Researcher: The surface our binder covers is mostly helical, a stretch of leucines and other hydrophobic side chains with polar and charged residues among them. It belongs to L-2-amino-thiazoline-4-carboxylic acid hydrolase from Sorangium cellulosum, and the binder is a three-helix minibinder of 67 residues.

Target: MSSPSERLAQILAEGRVIATRELGEACAAELHTHAKERYLALEATMPRFRSSTNRKLFELGPPVLAIYQALLHDLGVDREPALRLAEGMLLAFYRTQLNRSPLLGAAMDVVFRLKPARSLLMITLRADEPEGIRFDEASGTGALLAFDVHACPIVAFARRHGAPEIVPMICRLDDLKVKELHGIELRRTGTLGTGAERCDFRYVTAKK

Starting binder: SALTDEEIVVRIAEAIGEIVLIDSASPDATESQRRWRRAYERYRRTGELDDLLDHFADFARDVMFPP

Here is the predicted structure of the unmutated complex.
Amino acid sequence: MSSPSERLAQILAEGRVIATRELGEACAAELHTHAKERYLALEATMPRFRSSTNRKLFELGPPVLAIYQALLHDLGVDREPALRLAEGMLLAFYRTQLNRSPLLGAAMDVVFRLKPARSLLMITLRADEPEGIRFDEASGTGALLAFDVHACPIVAFARRHGAPEIVPMICRLDDLKVKELHGIELRRTGTLGTGAERCDFRYVTAKK
Amino acid sequence: SALTDEEIVVRIAEAIGEIVLIDSASPDATESQRRWRRAYERYRRTGELDDLLDHFADFARDVMFPP
């Protein structure tokens, strides 16, 4: 099982080329050091989840926050460039994690189309506990799977540290992840990270 | 239906597991694919339904959520 600490190391490693290009080699090395220091300071503030679902959902929050804090406060990078660089580093890491298996993508298409399999999927993802994800199944006309997220552990954590602006780059990873599915699209009209009252997940058949 | 809901779920989870064995044999196997393989191999050894469902849960979380 991976951890936020391991994810920080991976994001820093995979993002090194981008960080060096944007900051120069010396400042990129300083970023590495400062991000680790910021992460250690965040550890005491992290919720302790019992659910594997919540641990996985939360996993990228502290590493991204640590990198952002280091850029913004330790290296004096302005907010918008700091967000762009943090997202570039996050994406460099995330692309190494994409599965790219056509057979598994097709298998998930089958899961989305069979009611007992969808029911198991929702049960598997249920993770009600303090500070964790809170969601309810929703009515989605034309949707194979629909649910609304009313509380997200990353949003809560980022807000507690005064940095809700880091959340959208993490939410955008959902859009990349769904591309591994064969005939399914993800539709959302808003997210908690962009100020909406809920994240409205609607998985629908892709148009050809 | 001739198949119960449980039988459908078991067949789907097993089908995913067999695909994982194939995909994870690649030298390019991801960290997730290796983890999914270990979980499914445990099920193959034990035959326990709980091990099969743990394999499915690992897979489902990785598909639905960022790593």
């Amino acid at each position: 099982m991976s951890s936020p600490s391991e994810r920080l190391a991976q994001i820093l490693a995979e993002g090194r080329v981008i960080a060096t290009r944007e900051l120069g080699e010396a400042c990129a090395a300083e970023l590495h050091t400062h991000a680790k220091e910021r992460y250690l300071a965040l550890e005491a503030t992290m919720p302790r989840f019992r659910s594997s679902t919540n641990r996985k959902l939360f996993e990228l929050g502290p590493p991204v926050l640590a990198i952002y804090q280091a850029l913004l406060h330790d290296l004096g990078v302005d907010r918008e460039p700091a967000l762009r660089l943090a997202e570039g580093m996050l994406l460099a890491f995330y692309r190494t994690q994409l599965n790219r298996s056509p057979l598994l993508g097709a298998a998930m298409d089958v899961v989305f189309r069979l009611k007992p399999a969808r029911s198991l999927l929702m049960i598997t993802l249920r993770a009600d506990e303090p500070e964790g994800i809170r969601f309810d199944e929703a009515s989605g006309t034309g949707a194979l799977l629909a649910f609304d997220v009313h509380a997200c552990p990353i949003v809560a954590f980022a807000r507690r540290h005064g940095a809700p602006e880091i959340v959208p780059m993490i939410c955008r990873l959902d859009d990349l992840k769904v591309k591994e599915l064969h005939g399914i699209e993800l539709r959302r009209t808003g997210t908690l990270g962009t100020g909406a009252e809920r994240c409205d997940f609607r998985y629908v058949t892709a148009k050809k | 239906s001739a198949l119960t809901d449980e039988e459908i779920v078991v067949r789907i989870a097993e089908a995913i597991g067999e695909i994982v064995l194939i995909d994870s044999a690649s030298p390019d196997a991801t960290e997730s694919q290796r983890r999914w393989r270990r979980a499914y191999e445990r099920y193959r050894r034990t035959g326990e339904l709980d091990d099969l469902l743990d394999h499915f849960a690992d897979f489902a979380r990785d598909v639905m959520f960022p790593p």

Modeller: All the structures and binding outcomes we discuss are computed, and none is measured.

Researcher: The starting design is the current lead, and each trial builds on whichever design holds that place. Is F56I an upgrade?

Modeller: No, a predicted downgrade. Phe56, in the binder's third helix, rests against target Leu120, and with isoleucine the model cannot place the binder reliably. The shorter, branched side chain probably fills that space less well than the ring.

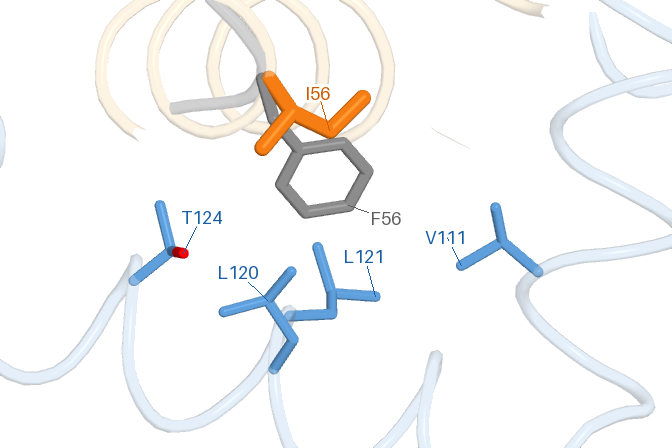
F56I is overlaid on the earlier pose, with the old side chain gray, the new one orange, and target Val111, Leu120 and Leu121 blue. Here and below, any dashes link polar atoms that lie close in one sampled model; the description keeps to bonds found in a majority of the models.

Researcher: Could V63E with F65Y cost the binder some of its predicted grip?

Modeller: Yes, the modelled grip loosens. In the third helix, binder Val63 meets target Met108, and binder Phe65 meets target Leu57 and Leu125. The variant has no dependable pose. Both swaps bring polar groups to hydrophobic partners, so either could be responsible.

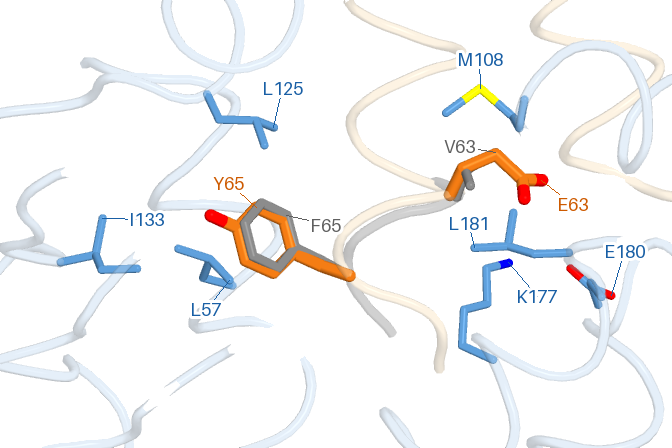
V63E and F65Y are overlaid on the earlier pose near target Leu57, Met108 and Leu125.

Researcher: Might the M64K variant be expected to bind more poorly?

Modeller: Yes, far poorer binding is expected. Binder Met64 nestles among target Phe112, Leu121, Leu125, Phe147 and Tyr203. Lysine yields no convincing complex, likely because burying a charge in that pocket is costly.

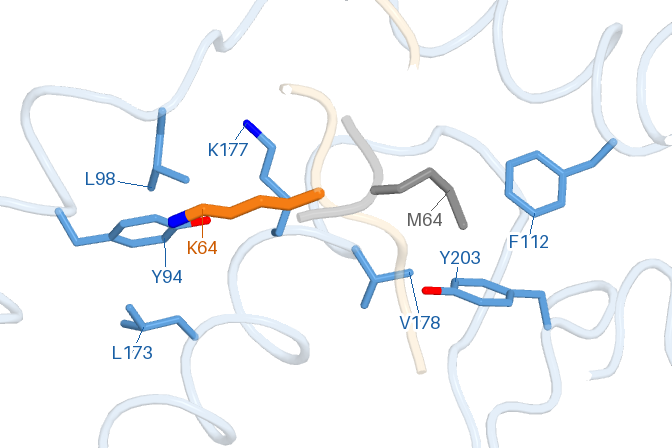
M64K is overlaid on the earlier pose beside target Tyr94, Phe112 and Tyr203.

Researcher: Does I12L leave the computed affinity intact?

Modeller: Predicted affinity actually increases, making this the current lead. In the binder's first helix, Ile12 only grazes target Val111, Leu114 and Ala117, whereas leucine settles against target Val110. Binder Asp23, Val63 and Met64 also gain contacts, though binder Trp36 leaves target Asn99. Moving the branch farther from the backbone may suit both the helix and this surface.

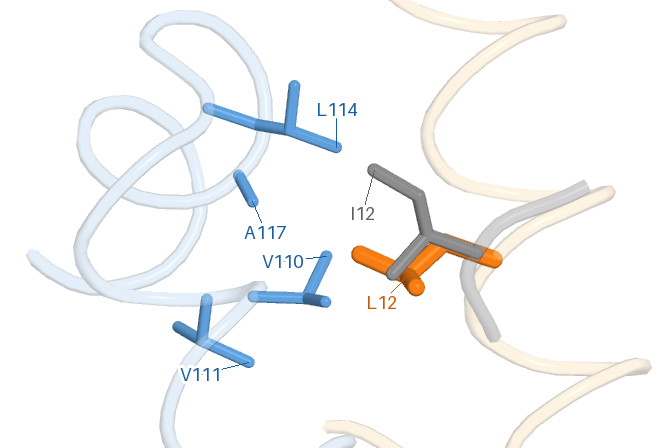
I12L is shown with target Val110, Val111, Leu114 and Ala117.

Researcher: Is L12H an upgrade?

Modeller: No, the prediction is a downgrade. Histidine lies against target Leu114 instead of Val110, and its polar ring is probably a poorer match for these aliphatic neighbours.

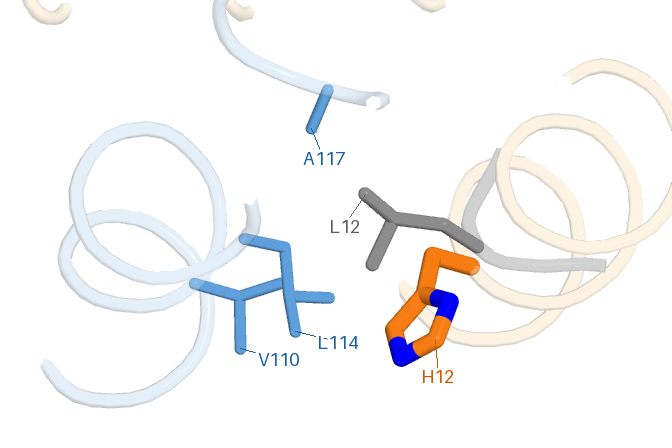
L12H appears beside target Val110, Leu114 and Ala117.

Researcher: Could L12V, I16T and E31R together weaken the modelled grip?

Modeller: Yes, it is predicted to loosen. In the current lead, binder Leu12 contacts target Val110, binder Ile16 brushes target Ala107 and Val111, and Glu31, in the binder's second helix, forms a salt bridge with target Arg7. The variant's placement is uncertain. Reduced hydrophobic bulk or the reversed charge could each be to blame.

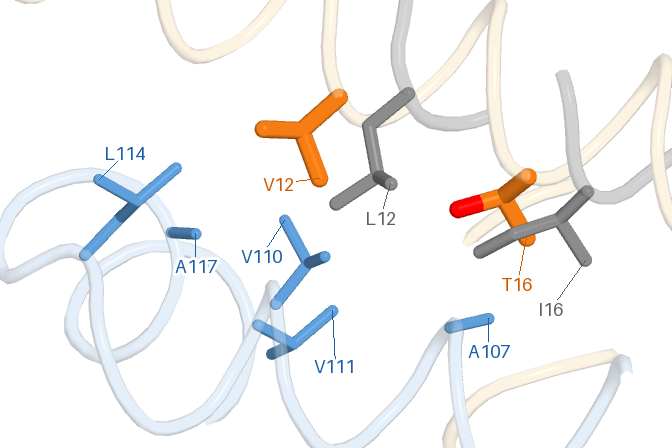
L12V and I16T are shown near target Ala107, Val110 and Val111.

Researcher: Might F65L with P66G be expected to bind more poorly?

Modeller: No, it is predicted to bind better, and both swaps join the current lead. Binder Leu65 keeps target Leu57 and Leu125 and adds target Thr53 and Lys56. Position 66, in the binder's tail, makes only light contact either way, but binder Pro67 gains a backbone hydrogen bond to target Arg7. Leucine's fit or glycine's flexibility may be helping.

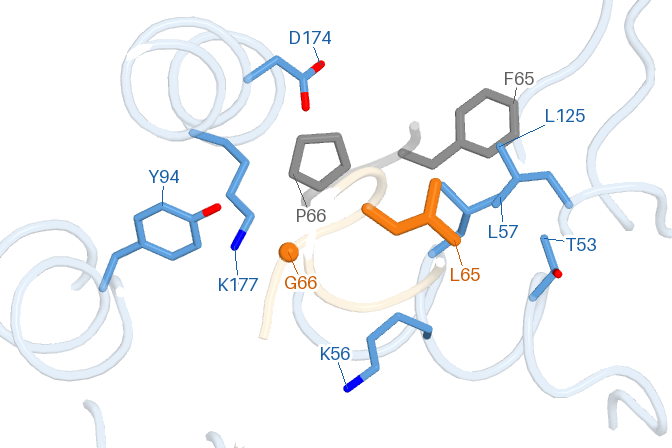
F65L and P66G appear with target Thr53, Lys56, Leu57 and Leu125.

Researcher: Does A60V leave predicted affinity intact?

Modeller: No, computed affinity drops sharply. Ala60, in the binder's third helix, skims target Leu121 and Thr124, and valine gives no trustworthy pose. With the present neighbours, there may be too little room for it.

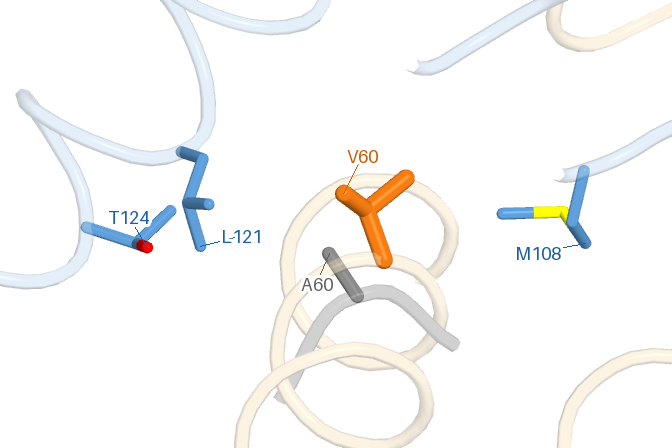
A60V is shown beside target Met108, Leu121 and Thr124.

Researcher: Is D23Y an upgrade?

Modeller: No, it is modelled as a downgrade. Asp23, in the binder's first helix, hydrogen-bonds to target Ser101. Tyrosine gives up that bond to lie across target Ser101, Leu103 and Leu104, while binder Phe59 loses target Leu104. The added surface apparently fails to repay those losses.

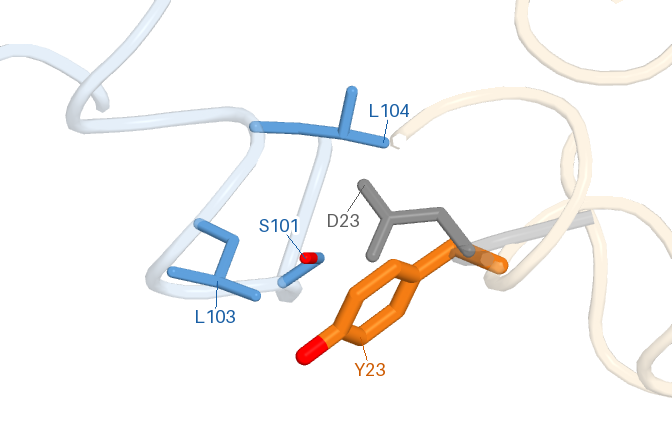
D23Y appears with target Ser101, Leu103 and Leu104.

Researcher: Could Q33F cost the binder some predicted grip?

Modeller: Yes, the computed grip loosens. Gln33, in the binder's second helix, touches target Asn99, and phenylalanine reaches target Ser101 and Leu104 as well. The contacts don't explain the decline, though this partly polar patch may prefer an amide.

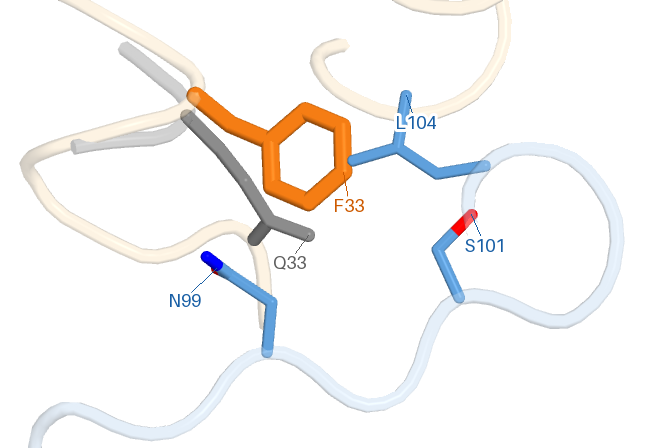
Q33F is shown near target Asn99, Ser101 and Leu104.

Researcher: Might A13I be expected to bind more poorly?

Modeller: No, better binding is expected, and it becomes the current lead. Ala13, in the binder's first helix, has no lasting target contact, and isoleucine just reaches target Leu120. Binder Ile8, Val9 and Asp62 lose contacts, so the interface offers no clear explanation.

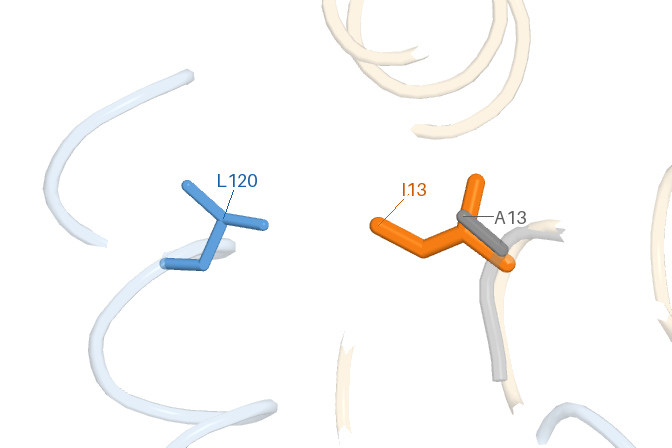
A13I appears beside target Leu120.

Researcher: Do I16Y, D23N and T30L leave the modelled affinity intact?

Modeller: No, predicted affinity falls steeply. Beforehand, binder Ile16 sits against target Ala107, binder Asp23 bonds to target Ser101, and binder Thr30, in a loop, grazes target Thr96. Afterwards, no reliable arrangement emerges. Tyrosine may crowd the first helix against the target, but the swaps cannot be separated.

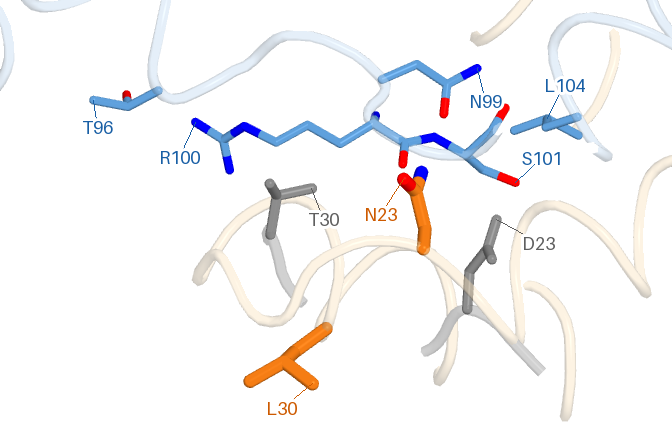
D23N and T30L are overlaid on the earlier pose near target Thr96, Asn99 and Ser101.

Researcher: Is F59K an upgrade?

Modeller: No, a large predicted downgrade. From the binder's third helix, lysine still contacts target Leu104 and Met108, as phenylalanine does. The likely penalty is a charge held against hydrophobic side chains.

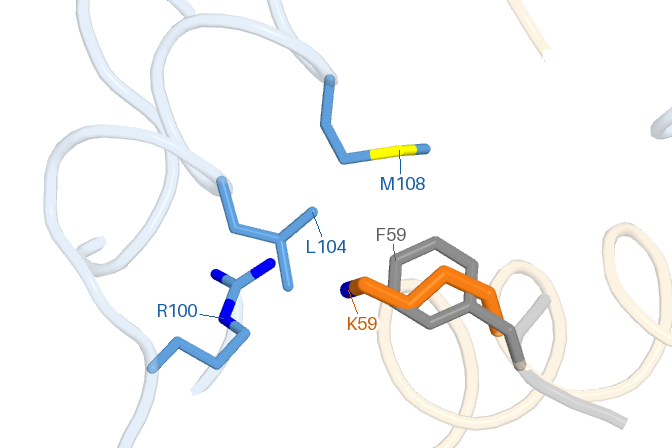
F59K is shown with target Arg100, Leu104 and Met108.

Researcher: Could D5V with E31D loosen the computed grip?

Modeller: Yes, the predicted grip loosens greatly. Position 5, in the binder's first helix, stays against target Pro116. Binder Glu31 only brushes target Gln10 in the current lead, whereas aspartate hydrogen-bonds to it, forms a salt bridge with target Arg7 and touches target Gln97. Those contacts look favorable and leave the result unexplained.

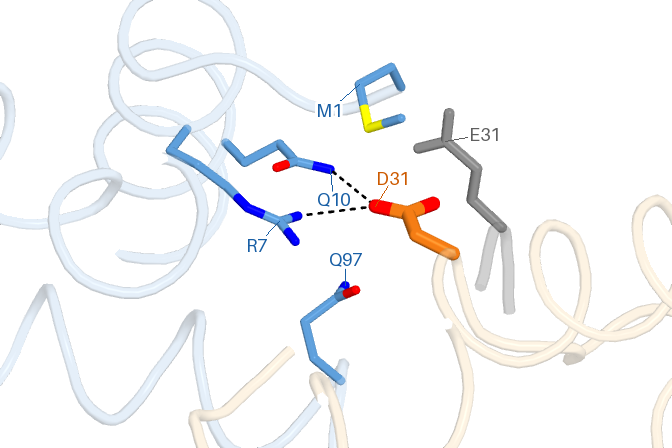
E31D appears near target Arg7, Gln10 and Gln97.

Researcher: Might V10I be expected to bind more poorly?

Modeller: No, predicted binding is similar, and the current lead stays. Neither side chain at this first-helix position holds a contact with the target, so the extra carbon probably matters little.

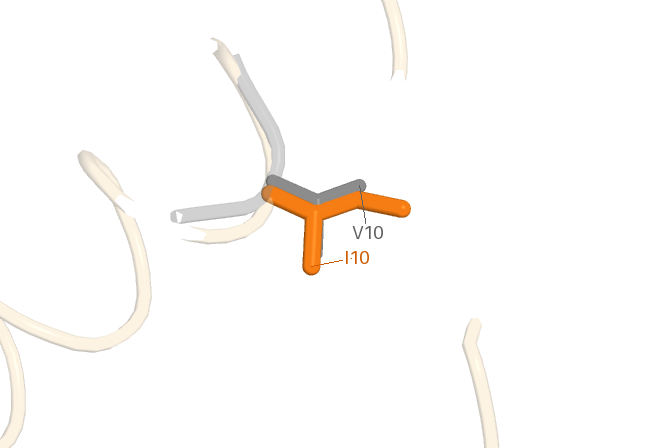
V10I is shown with no target residue close enough to draw.

Researcher: Do I19Y, F56M and D62E leave predicted affinity intact?

Modeller: No, modelled affinity drops a long way. Binder Ile19 lies on target Leu103 and Leu104, binder Phe56 lies on target Leu120, and binder Asp62 pairs with target Lys56. The variant cannot be positioned with confidence. Added bulk, a lost ring or a lengthened acid could each disturb the fit.

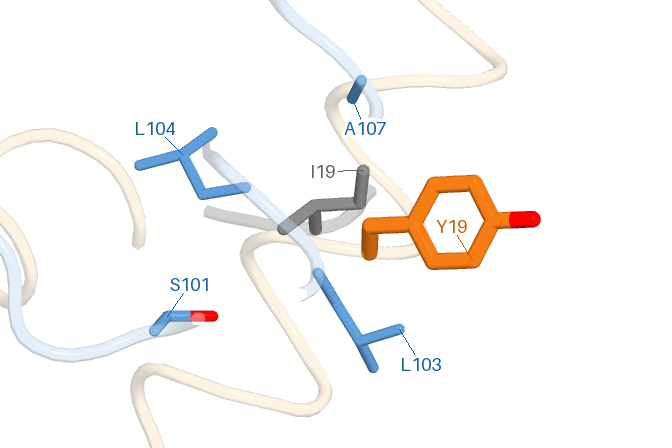
I19Y appears with target Ser101, Leu103, Leu104 and Ala107.

Researcher: Is the combination of F59V, A60V and R61K an upgrade?

Modeller: Yes, a predicted upgrade, and all three enter the current lead. Binder Val59 gives up target Met108 and only skims target Leu104, while binder Val60 now presses against target Leu121 and Leu125. Binder Lys61 hydrogen-bonds to target Ser52, where arginine bonds to target Thr53, and it touches target Lys56 and Thr124. Binder Phe56 also gains target Leu121, and binder Asp62 regains a backbone hydrogen bond with target Lys177.

A60V alone fares far worse in an earlier design, so context matters. Shrinking binder residue 59 may let the helix settle and accommodate its enlarged neighbour, but no single swap can take the credit.

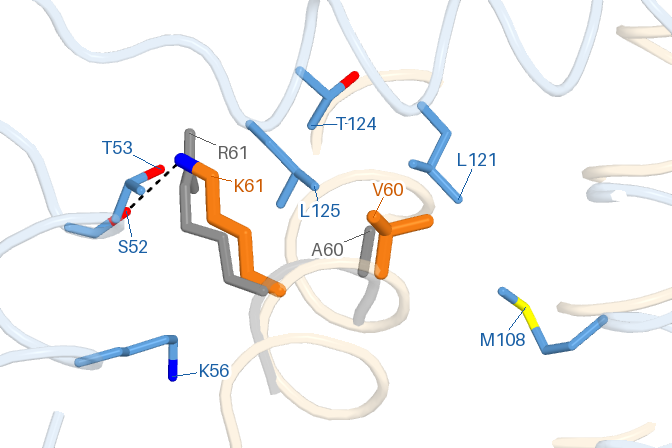
A60V and R61K are shown near target Ser52, Lys56, Leu121 and Leu125.

Researcher: Could L12W cost the binder some modelled grip?

Modeller: Yes, a great deal of the predicted grip goes. Binder Leu12 fits against target Val110 and Val111, and tryptophan leaves no credible pose. Its double ring is probably too large for the site.

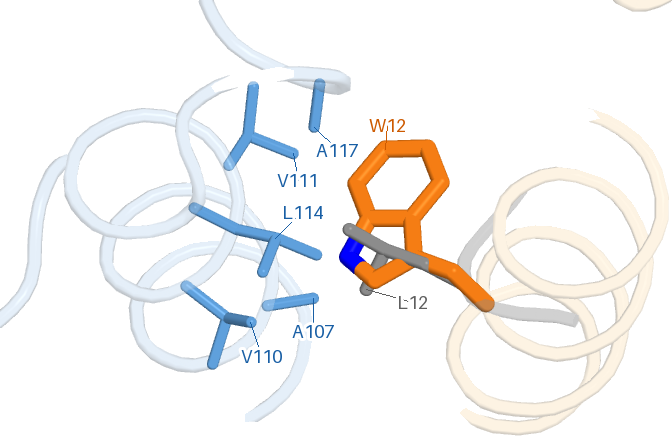
L12W is overlaid on the earlier pose beside target Val110, Val111 and Leu114.

Researcher: Which design ranks best overall?

Modeller: The one carrying I12L, A13I, F59V, A60V, R61K, F65L and P66G. It is predicted to bind far better than the start, and its interface is modelled with confidence.

Final binder: SALTDEEIVVRLIEAIGEIVLIDSASPDATESQRRWRRAYERYRRTGELDDLLDHFADVVKDVMLGP

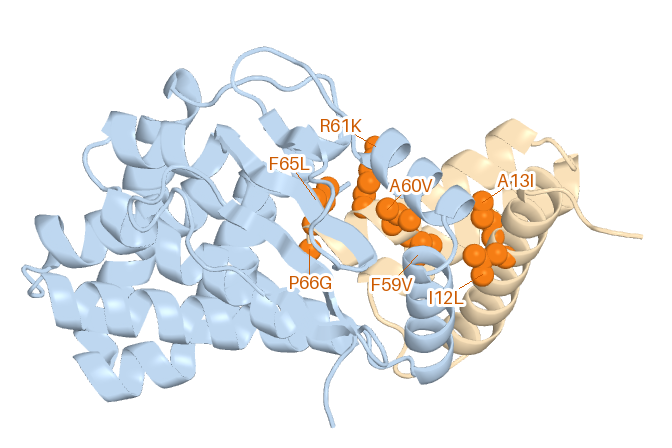
The whole final complex shows the target in pale blue and the binder in pale orange, with side chains that differ from the start as orange spheres.

Researcher: What does this target want from a binder?

Modeller: The predictions favor a hydrophobic face on the binder's third helix: Phe56 against target Leu120 and Leu121, Val63 against target Met108, and Met64 in the pocket around target Phe112 and Tyr203. Binder Val59, Val60 and Lys61 are favored as a set, as are Leu65 and Gly66. On the binder's first helix, they favor leucine at 12 and isoleucine at 13, with Ile16 and Ile19 retained against target Ala107, Leu103 and Leu104.

Around that core, the best design keeps polar partners, with binder Asp23, Glu31 and Asp62 meeting target Ser101, Arg7 and Lys56 respectively. The predictions argue against lysine at binder positions 59 and 64, aromatic rings at 12, 23 and 33, and valine at 60 without changes to its neighbours.